An arginine, flanked in its helix by a serine and a tyrosine, is the most distinctive residue of this site on the target, the protein with UniProt accession O46895. The binder is an antibody Fv, numbered sequentially along each chain rather than by an antibody convention. All structures and outcomes here are computed, not measured, and real binding may differ.

Target sequence: MGSNKIKNLVQYEIQDFVSLNKMDTKSHDSLNLNVSKKSRYLLHRVLTNQLINNRSGNACTKTRSEVEGGGKKPWKQKGTGNARAGSSNSPLWKGGGVTFGPKPRTFSNKTNKKERLLALTTALYLKSNNTKVINLDNLDFTNLKTRDLVIKCSNLIENYKKDQKILFVAEPTASGLWRYVKNISNVDLIYTTGLDLKKILQAHHIIFTCKALNDVKEVFNEQ

Starting design: VH: EVQLVESGGGLVKPGGSLRLSCAASGFTFDDYWMHWVRQAPGKGLEWVGEIMPSSGFTDYNEKFKSRFTISLDNSKNTLYLQMGSLRAEDTAVYYCARESFTLYDWGPGYYFDSWGQGTTVTVSS VL: DIVMTQSPDSLAVSLGERATISCKASQSVDEKGSSYMNWYQQKPGQPPKLLIYDASNRATGIPARFSGSGSGTDFTLTISSLEPEDFATYYCQQSSKLPYTFGQGTKLEIK

Predicted starting complex, target first:
């Protein structure tokens, strides 16, 4: 897939999450991201396969988003690509219909692992202007309140709005952060061992820890 | 209400430069692919290029890639088209357009669901 | 580039009658069961207006007299009973591959 993708260098300024001031030495880090020349196609295909594979509990609220309307209607109910009958009552017990078996799932659910990785790097690049890197080394979780985390996020993110979703990407050893994130409805967390295209796409703002950024460098450089 | 308002058109001599603007309102600017599309007098529509505001990623019709640059100012929700080395054939109405696809809405297809009124560029001696 | 050819270039039709416009792509605009063909209406001095997306879906607020059909390379826009406001130029557009490309347009006039 060499000619079908473009490698892009993205630079990030590292911010201290405690103080939210720039470090005195102006630390920077970077990530090489492959971007698909057919990004919309790739993202739609890989996301659709993820949603089919993860139908249990269906965290994607496509049907709820369809009714959000409100004079801003960025998508049509018919154009969602998933709606049979239009309701969420197309339950997992039917497997997207009345057919249970490998045939529809085999050809529609299959996703190349290289393709999934390219979708992840493509999505991260397309959101790079809304992606920040923070250093958590000085954060004292024992005295942090959920309210304090919300305030710090609002100070970190320029022009922050409360209805915007924030996604933290952290190393697996950053378990302290999860205890606070789980209590905030518009904030979510994924670990570098479980990168999730849906959550990356749904996020208005993405926040890497420094360690998480280093983790993904190795994963994405194997492309 | 989604609104796209172009400005900056005018008369320019061959070889000259011009920067068009498109002010966006009524939607989350960062979420949508934004496009420039042009229409020469009495002619059809021609895609110029695109930008994703959340990254600055651009792609262009190869016809324009060496002379035109798409950029934006997220703080002003404004899209720009910088045109250089203008030629008579660049005379057209230039539209900005919003594509339906967003990074949040992965189902509806890929079409221009909102257009500005256009701004006219005339390249003449 | 995918070349889009509309037929006819112009069409004169009486009010209340049916108009049919075809669009042929130089290669398939289908991907995974979806046809990425859109139709726009444009009146003089106005920007294009979306009518039909993904070959057959009416955009919000578009009257039922507008319908689209087709797949692969061959597509059709049909206006079942013409109204005075329907006399305009119509463009097909593919969104399957960059660069996005448009047909040359079909001018629909009162007969």
């Amino acid at each position: 897939m060499g000619s079908n993708k473009i490698k892009n260098l993205v630079q990030y300024e590292i911010q201290d999450f405690v103080s939210l001031n720039k470090m005195d030495t102006k630390s920077h880090d970077s990530l090489n991201l492959n971007v698909s020349k057919k990004s919309r196609y790739l993202l739609h295909r890989v996301l659709t396969n993820q949603l089919i594979n993860n139908r249990s509990g269906n965290a994607c609220t496509k049907t709820r988003s369809e009714v959000e309307g409100g004079g801003k209607k960025p998508w049509k109910q018919k154009g969602t690509g998933n709606a049979r009958a239009g309701s969420s009552n197309s339950p997992l017990w039917k497997g997207g219909g009345v057919t249970f078996g490998p045939k529809p799932r085999t050809f529609s659910n299959k996703t190349n692992k290289k393709e999934r990785l390219l979708a992840l790097t493509t999505a991260l690049y397309l959101k790079s202007n809304n992606t920040k890197v923070i250093n958590l080394d000085n954060l004292d979780f024992t005295n942090l309140k959920t309210r304090d985390l919300v305030i710090k996020c609002s100070n970190l993110i320029e022009n922050y709005k409360k209805d915007q979703k924030i996604l933290f990407v952290a190393e697996p050893t950053a378990s302290g952060l999860w205890r606070y994130v789980k209590n905030i409805s518009n904030v979510d967390l994924i670990y570098t061992t479980g990168l999730d295209l849906k959550k990356i796409l749904q996020a208005h703002h993405i926040i890497f820890t420094c360690k998480a950024l280093n983790d993904v460098k190795e994963v994405f450089n194997e492309q | 209400e989604v609104q796209l308002v172009e400005s900056g058109g005018g008369l320019v001599k061959p070889g000259g430069s011009l920067r068009l603007s498109c002010a966006a309102s009524g939607f989350t600017f960062d979420d949508y692919w934004m496009h420039w599309v042009r229409q020469a007098p009495g002619k059809g529509l021609e895609w110029v290029g695109e930008i994703m505001p959340s990254s600055g990623f651009t792609d262009y019709n190869e016809k324009f890639k060496s002379r035109f640059t798409i950029s934006l100012d997220n703080s002003k929700n404004t899209l720009y088209l910088q045109m250089g080395s203008l030629r008579a054939e660049d005379t057209a109405v230039y539209y900005c357009a919003r594509e339906s696809f967003t990074l949040y809405d992965w189902g509806p297809g890929y079409y221009f669901d909102s257009w500005g009124q256009g701004t006219t560029v005339t390249v003449s001696s | 580039d995918i070349v889009m050819t509309q037929s006819p270039d112009s069409l004169a039709v009486s009010l209340g009658e049916r108009a049919t416009i075809s669009c042929k792509a130089s290669q398939s605009v289908d991907e995974k069961g979806s046809s990425y063909m859109n139709w726009y209406q444009q009146k003089p001095g106005q920007p294009p207006k979306l009518l039909i997306y993904d070959a057959s879906n009416r955009a919000t607020g578009i009257p039922a007299r507008f319908s689209g059909s087709g797949s692969g390379t061959d597509f059709t826009l049909t206006i079942s009973s013409l109204e005075p406001e329907d006399f305009a130029t119509y463009y097909c557009q593919q969104s399957s591959k960059l660069p996005y490309t448009f047909g040359q347009g079909t001018k629909l006039e009162i007969k």

The starting design, which the model cannot place reliably on the target, is the first incumbent: the best design so far, from which each mutant is made and against which it is judged.

## Mutant 1: heavy 32 and 33

With heavy tyrosine 32 to methionine and heavy tryptophan 33 to glutamate, one would expect weaker binding than the incumbent's. Both swaps remove aromatic rings from CDR-H1, and one adds a negative charge. Neither design docks convincingly, so contacts cannot explain the decline.

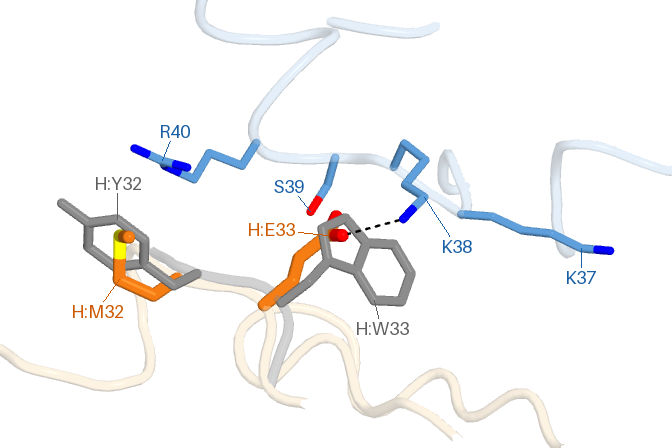
Heavy tyrosine 32 to methionine and tryptophan 33 to glutamate, with the old binder overlaid on the new pose, old side chains gray, new ones orange, and target Lys37 to Arg40 blue. Throughout, dashed lines are the polar contacts of just the one model drawn; the description keeps to bonds found in a majority of the models.

## Mutant 2: heavy 33 and 99

For heavy tryptophan 33 to phenylalanine with heavy glutamate 99 to tyrosine, predicted binding deteriorates. CDR-H1 keeps a smaller ring, while CDR-H3 trades an acid for an aromatic. The placement remains uncertain, and neither swap can be singled out.

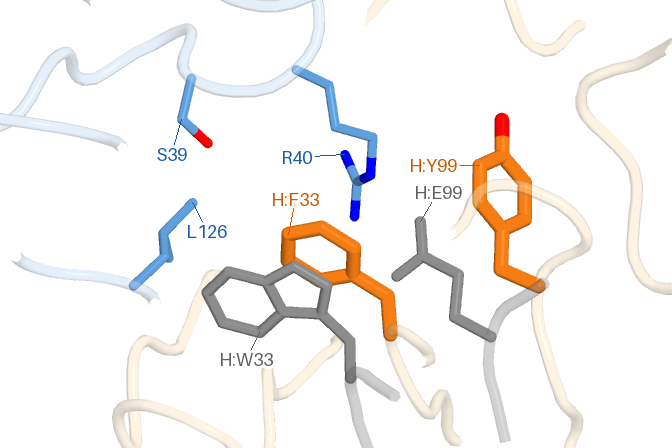
Heavy tryptophan 33 to phenylalanine and glutamate 99 to tyrosine, with target Ser39, Arg40 and Leu126.

## Mutant 3: heavy 33 and 35

Summed up in a word, the prediction for heavy tryptophan 33 to aspartate with heavy histidine 35 to glutamine is worse. Polar side chains replace two rings in CDR-H1, again with no dependable contacts to interpret. The starting design remains the incumbent.

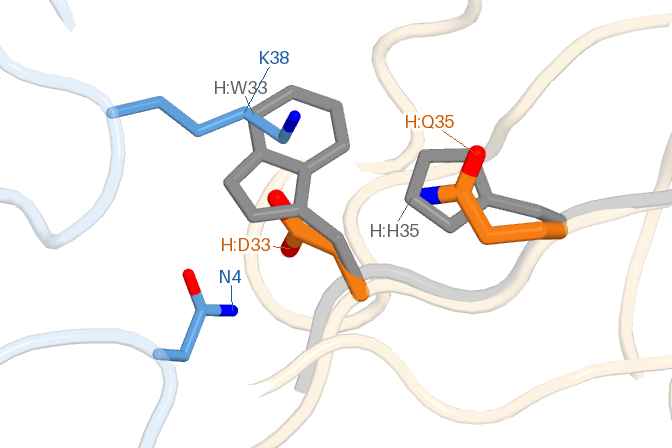
Heavy tryptophan 33 to aspartate and histidine 35 to glutamine, old binder overlaid on the new pose, with target Asn4 and Lys38.

## Mutant 4: heavy 33 and light 31

The computed effect of heavy tryptophan 33 to tyrosine with light glutamate 31 to tyrosine is a large improvement in binding. The Fv now takes a well-defined position. Heavy Tyr33 hydrogen-bonds to target Ser39 and rests against target Arg40. Light Tyr31, in CDR-L1, hydrogen-bonds to the backbone of target Tyr41 and to target Arg45.

Tyrosine offers a flat packing surface and a hydroxyl together, which plausibly suits this polar helical stretch. The swaps come as a pair, so neither takes sole credit, and both are carried forward.

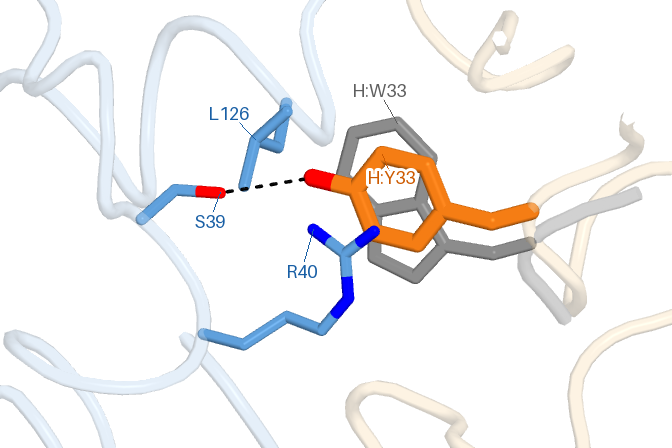
Heavy tryptophan 33 to tyrosine, with target Ser39, Arg40 and Leu126.

## Mutant 5: light 100

With light tyrosine 100 to serine, the modelled hold on the target is far looser than the incumbent's. In the incumbent, this CDR-L3 tyrosine hydrogen-bonds to target Arg40, whereas the mutant has no reliable placement. Serine keeps a hydroxyl but is probably too short to put it in the same spot. The tyrosine stays.

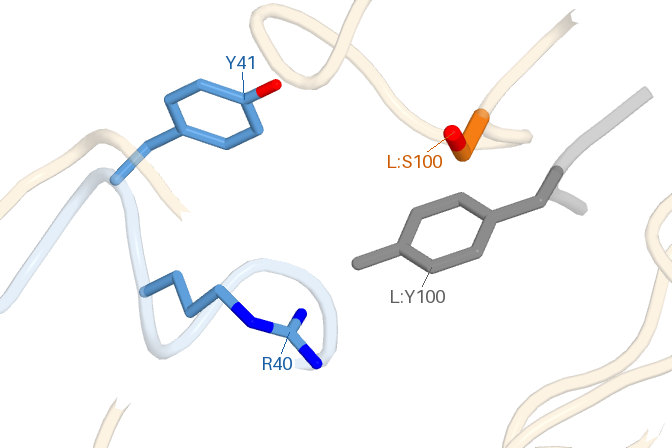
Light tyrosine 100 to serine, with target Arg40 and Tyr41.

## Mutant 6: heavy 57

Heavy phenylalanine 57 to isoleucine honestly looks like a large step backward in the prediction. The CDR-H2 phenylalanine lies against target Val35 and Tyr125, and with isoleucine the docking becomes uncertain. Hydrophobicity alone seems insufficient here, perhaps because a branched chain cannot cover the surface that a ring does.

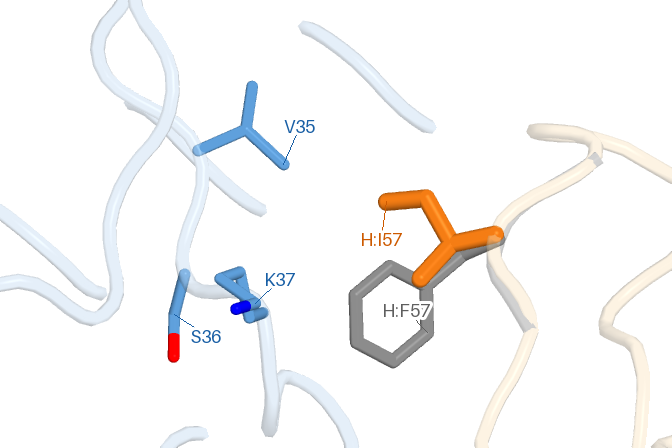
Heavy phenylalanine 57 to isoleucine, old binder overlaid on the new pose, with target Val35, Ser36 and Lys37.

## Mutant 7: heavy 103 and light 31

One would expect heavy leucine 103 to aspartate, paired with light tyrosine 31 to glutamate, to weaken binding greatly. The incumbent's heavy Leu103, in CDR-H3, nestles against target Leu126, Lys127 and Leu201, while its light Tyr31 hydrogen-bonds to the target helix. The mutant loses its defined position. Burying an acid among leucines is likely costly, but the light-chain reversion could also account for the loss.

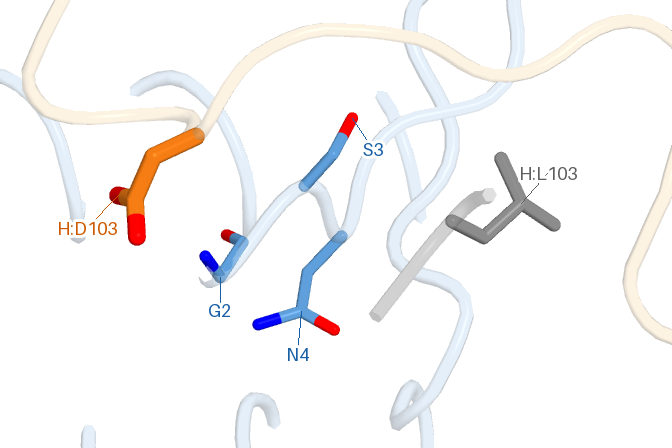
Heavy leucine 103 to aspartate, old binder overlaid on the new pose, with target Gly2, Ser3 and Asn4.

## Mutant 8: heavy 103 and light 31

For heavy leucine 103 to isoleucine with light tyrosine 31 to glutamate, predicted binding deteriorates sharply. Isoleucine preserves the greasy character facing target Leu126 and Leu201, yet no trustworthy complex emerges. That casts suspicion on light Glu31, which probably cannot reproduce the tyrosine's hydrogen bonds, although isoleucine's different branching may also matter.

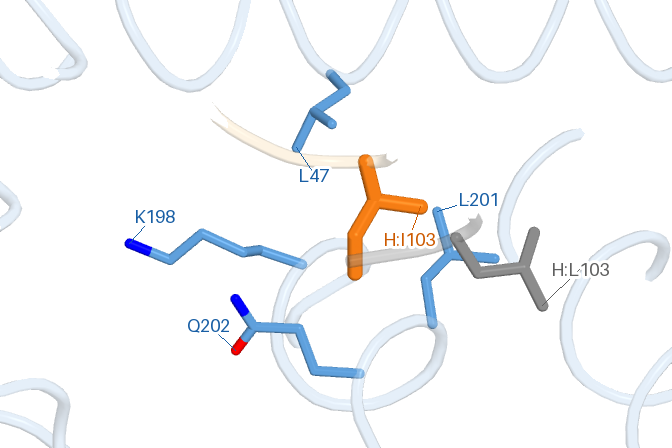
Heavy leucine 103 to isoleucine, old binder overlaid on the new pose, with target Leu47, Lys198, Leu201 and Gln202.

## Mutant 9: heavy 99 and light 31

In brief, the prediction for heavy glutamate 99 to lysine with light tyrosine 31 to glutamate is far worse. The incumbent's heavy Glu99 lies against target Arg40 and forms a salt bridge with it. Lysine would bring like charges together, and the mutant cannot be placed with confidence.

Every mutant that restores light Glu31 fares badly, which suggests the tyrosine matters, but none tests that swap alone. Mutant 4 remains the incumbent.

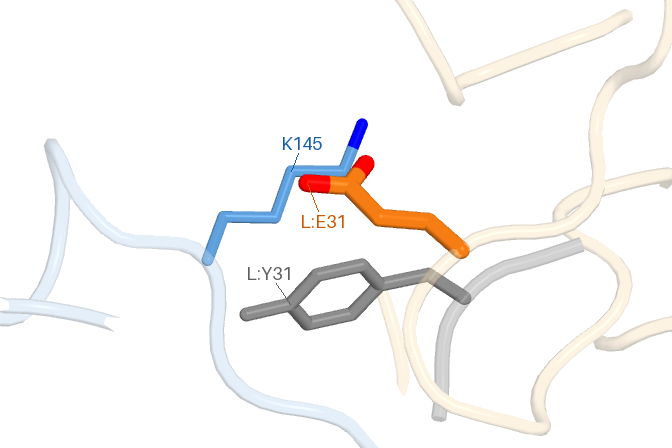
Light tyrosine 31 to glutamate, old binder overlaid on the new pose, with target Lys145.

## Mutant 10: heavy 57 and light 32

The modelled effect of heavy phenylalanine 57 to tryptophan with light lysine 32 to serine is an improvement in binding. Heavy Trp57 keeps the contacts with target Val35 and Tyr125 and extends to Ile6, Lys37 and Leu126. Light Lys32 only grazes target His44, Arg45 and Asn49, and the serine replacing it makes no lasting contact. The Fv shifts, and light Tyr31 now also leans on target Tyr41.

A broader ring plausibly covers the patch better, in keeping with the isoleucine result. Removing a positive charge near target Arg45 may help as well, so the credit cannot be divided. Both swaps enter the incumbent.

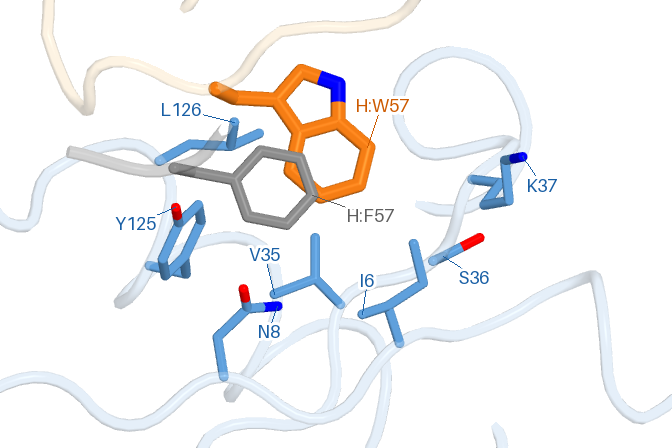
Heavy phenylalanine 57 to tryptophan, with target residues including Ile6, Val35, Lys37, Tyr125 and Leu126.

## Mutant 11: heavy 52

Judged against the new incumbent, heavy methionine 52 to histidine gives a far looser predicted hold. The CDR-H2 methionine presses on target Leu126, and with histidine the model no longer settles on a binding position. The more polar imidazole is probably a poor partner for leucine, and the swap is dropped.

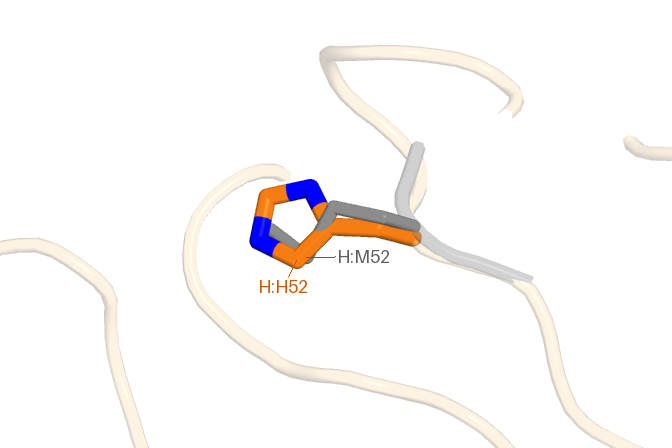
Heavy methionine 52 to histidine, old binder overlaid on the new pose, with no target residue near enough to draw.

## Mutant 12: heavy 110

Frankly, heavy tyrosine 110 to valine looks like a major setback for computed binding. This CDR-H3 tyrosine hydrogen-bonds to the backbone of target Arg40 and lies across both Arg40 and Tyr41. Valine has neither the hydroxyl nor the reach, which may be why the docking becomes unreliable. The incumbent stands.

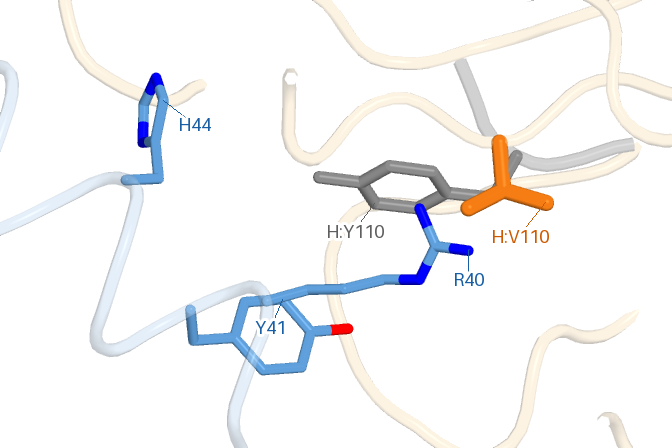
Heavy tyrosine 110 to valine, with target Arg40, Tyr41 and His44.

## Mutant 13: heavy 52 and light 97

With heavy methionine 52 to tyrosine and light lysine 97 to aspartate, one would expect tighter binding than the incumbent's. Heavy Tyr52 keeps the contact with target Leu126, so a ring as such is unlikely to be histidine's problem. In CDR-L3, light Lys97 merely brushes target Tyr41, whereas Asp97 forms a salt bridge with target Lys38. The Fv shifts, and heavy Ser54 exchanges a hydrogen bond to the backbone of target Leu126 for one to target Asn130.

The new charge pair is an appealing explanation, but neither swap is tested alone. Both are carried forward.

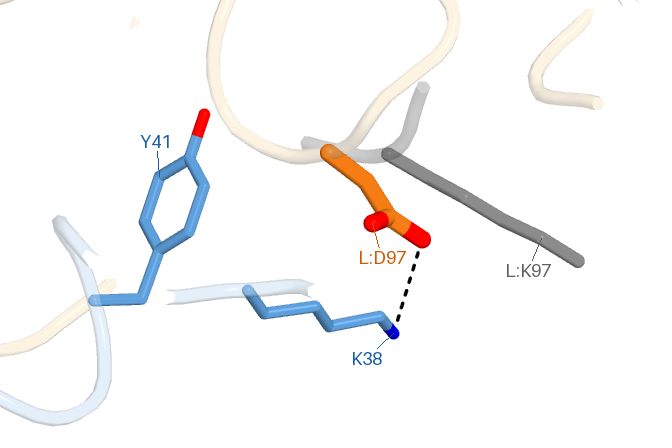
Light lysine 97 to aspartate, with target Lys38 and Tyr41.

## Mutant 14: heavy 99 and 110

For heavy glutamate 99 to glutamine with heavy tyrosine 110 to tryptophan, expected binding deteriorates severely. Both original residues touch target Arg40, the glutamate through a salt bridge and the tyrosine by packing that extends to target Tyr41. The mutant has no dependable placement. Glutamine keeps the shape but loses the charge, and tryptophan may be too bulky; either could be responsible. Neither is kept.

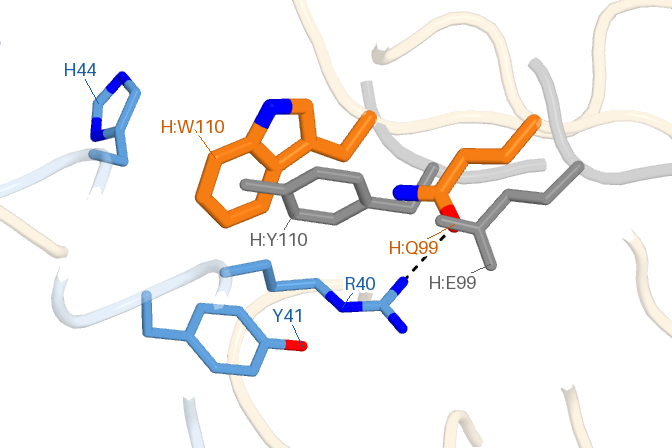
Heavy glutamate 99 to glutamine and tyrosine 110 to tryptophan, with target Arg40, Tyr41 and His44.

## What the target wants

Mutant 13 is the best design overall, with a confidently modelled interface and predicted binding far better than the starting design's. It differs from the start by heavy Tyr33, Tyr52 and Trp57 and light Tyr31, Ser32 and Asp97.

Final design: VH: EVQLVESGGGLVKPGGSLRLSCAASGFTFDDYYMHWVRQAPGKGLEWVGEIYPSSGWTDYNEKFKSRFTISLDNSKNTLYLQMGSLRAEDTAVYYCARESFTLYDWGPGYYFDSWGQGTTVTVSS VL: DIVMTQSPDSLAVSLGERATISCKASQSVDYSGSSYMNWYQQKPGQPPKLLIYDASNRATGIPARFSGSGSGTDFTLTISSLEPEDFATYYCQQSSDLPYTFGQGTKLEIK

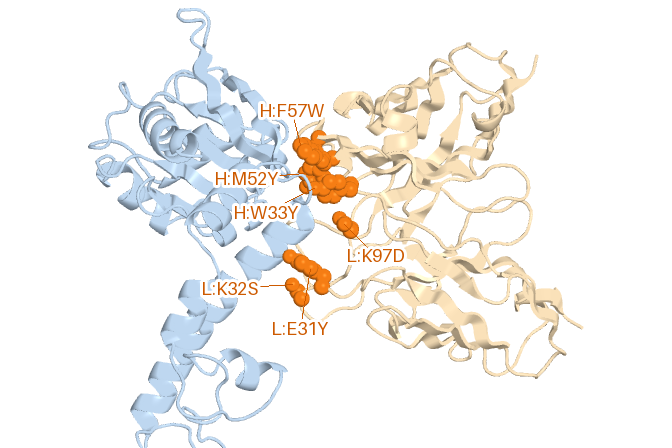
The whole final complex, with the target pale blue, the binder pale orange and side chains that differ from the start as orange spheres.

The predictions favor surrounding target Arg40 with acids and aromatic rings. Heavy Glu50 and Glu99 supply salt bridges, while heavy Tyr33, Phe101 and Tyr110 lie against the arginine. Beside it, they favor light Tyr31 for packing and backbone hydrogen bonding at target Tyr41, and an acid at light 97 facing target Lys38.

The nonpolar surfaces appear to want large hydrophobic side chains: a broad ring at heavy 57 against target Val35 and Tyr125, tyrosine or methionine at heavy 52 against target Leu126, and leucine at heavy 103 against target Leu126 and Leu201. Heavy Trp106 covers target Leu43, His44, Leu47 and Leu201, heavy Tyr104 meets target Gln202 and His204, and heavy Pro53 and Ser54 hydrogen-bond to target Asn129, though no mutant tests these binder positions.

Single swaps argue against replacing the rings at heavy 57, heavy 110 or light 100 with smaller side chains, and against histidine at heavy 52. Paired swaps argue, less cleanly, against removing the negative charge at heavy 99 or placing acids at heavy 33, heavy 103 or light 31. Although the site is rich in basic residues, the predictions favor an acid only where it has a positive partner within reach.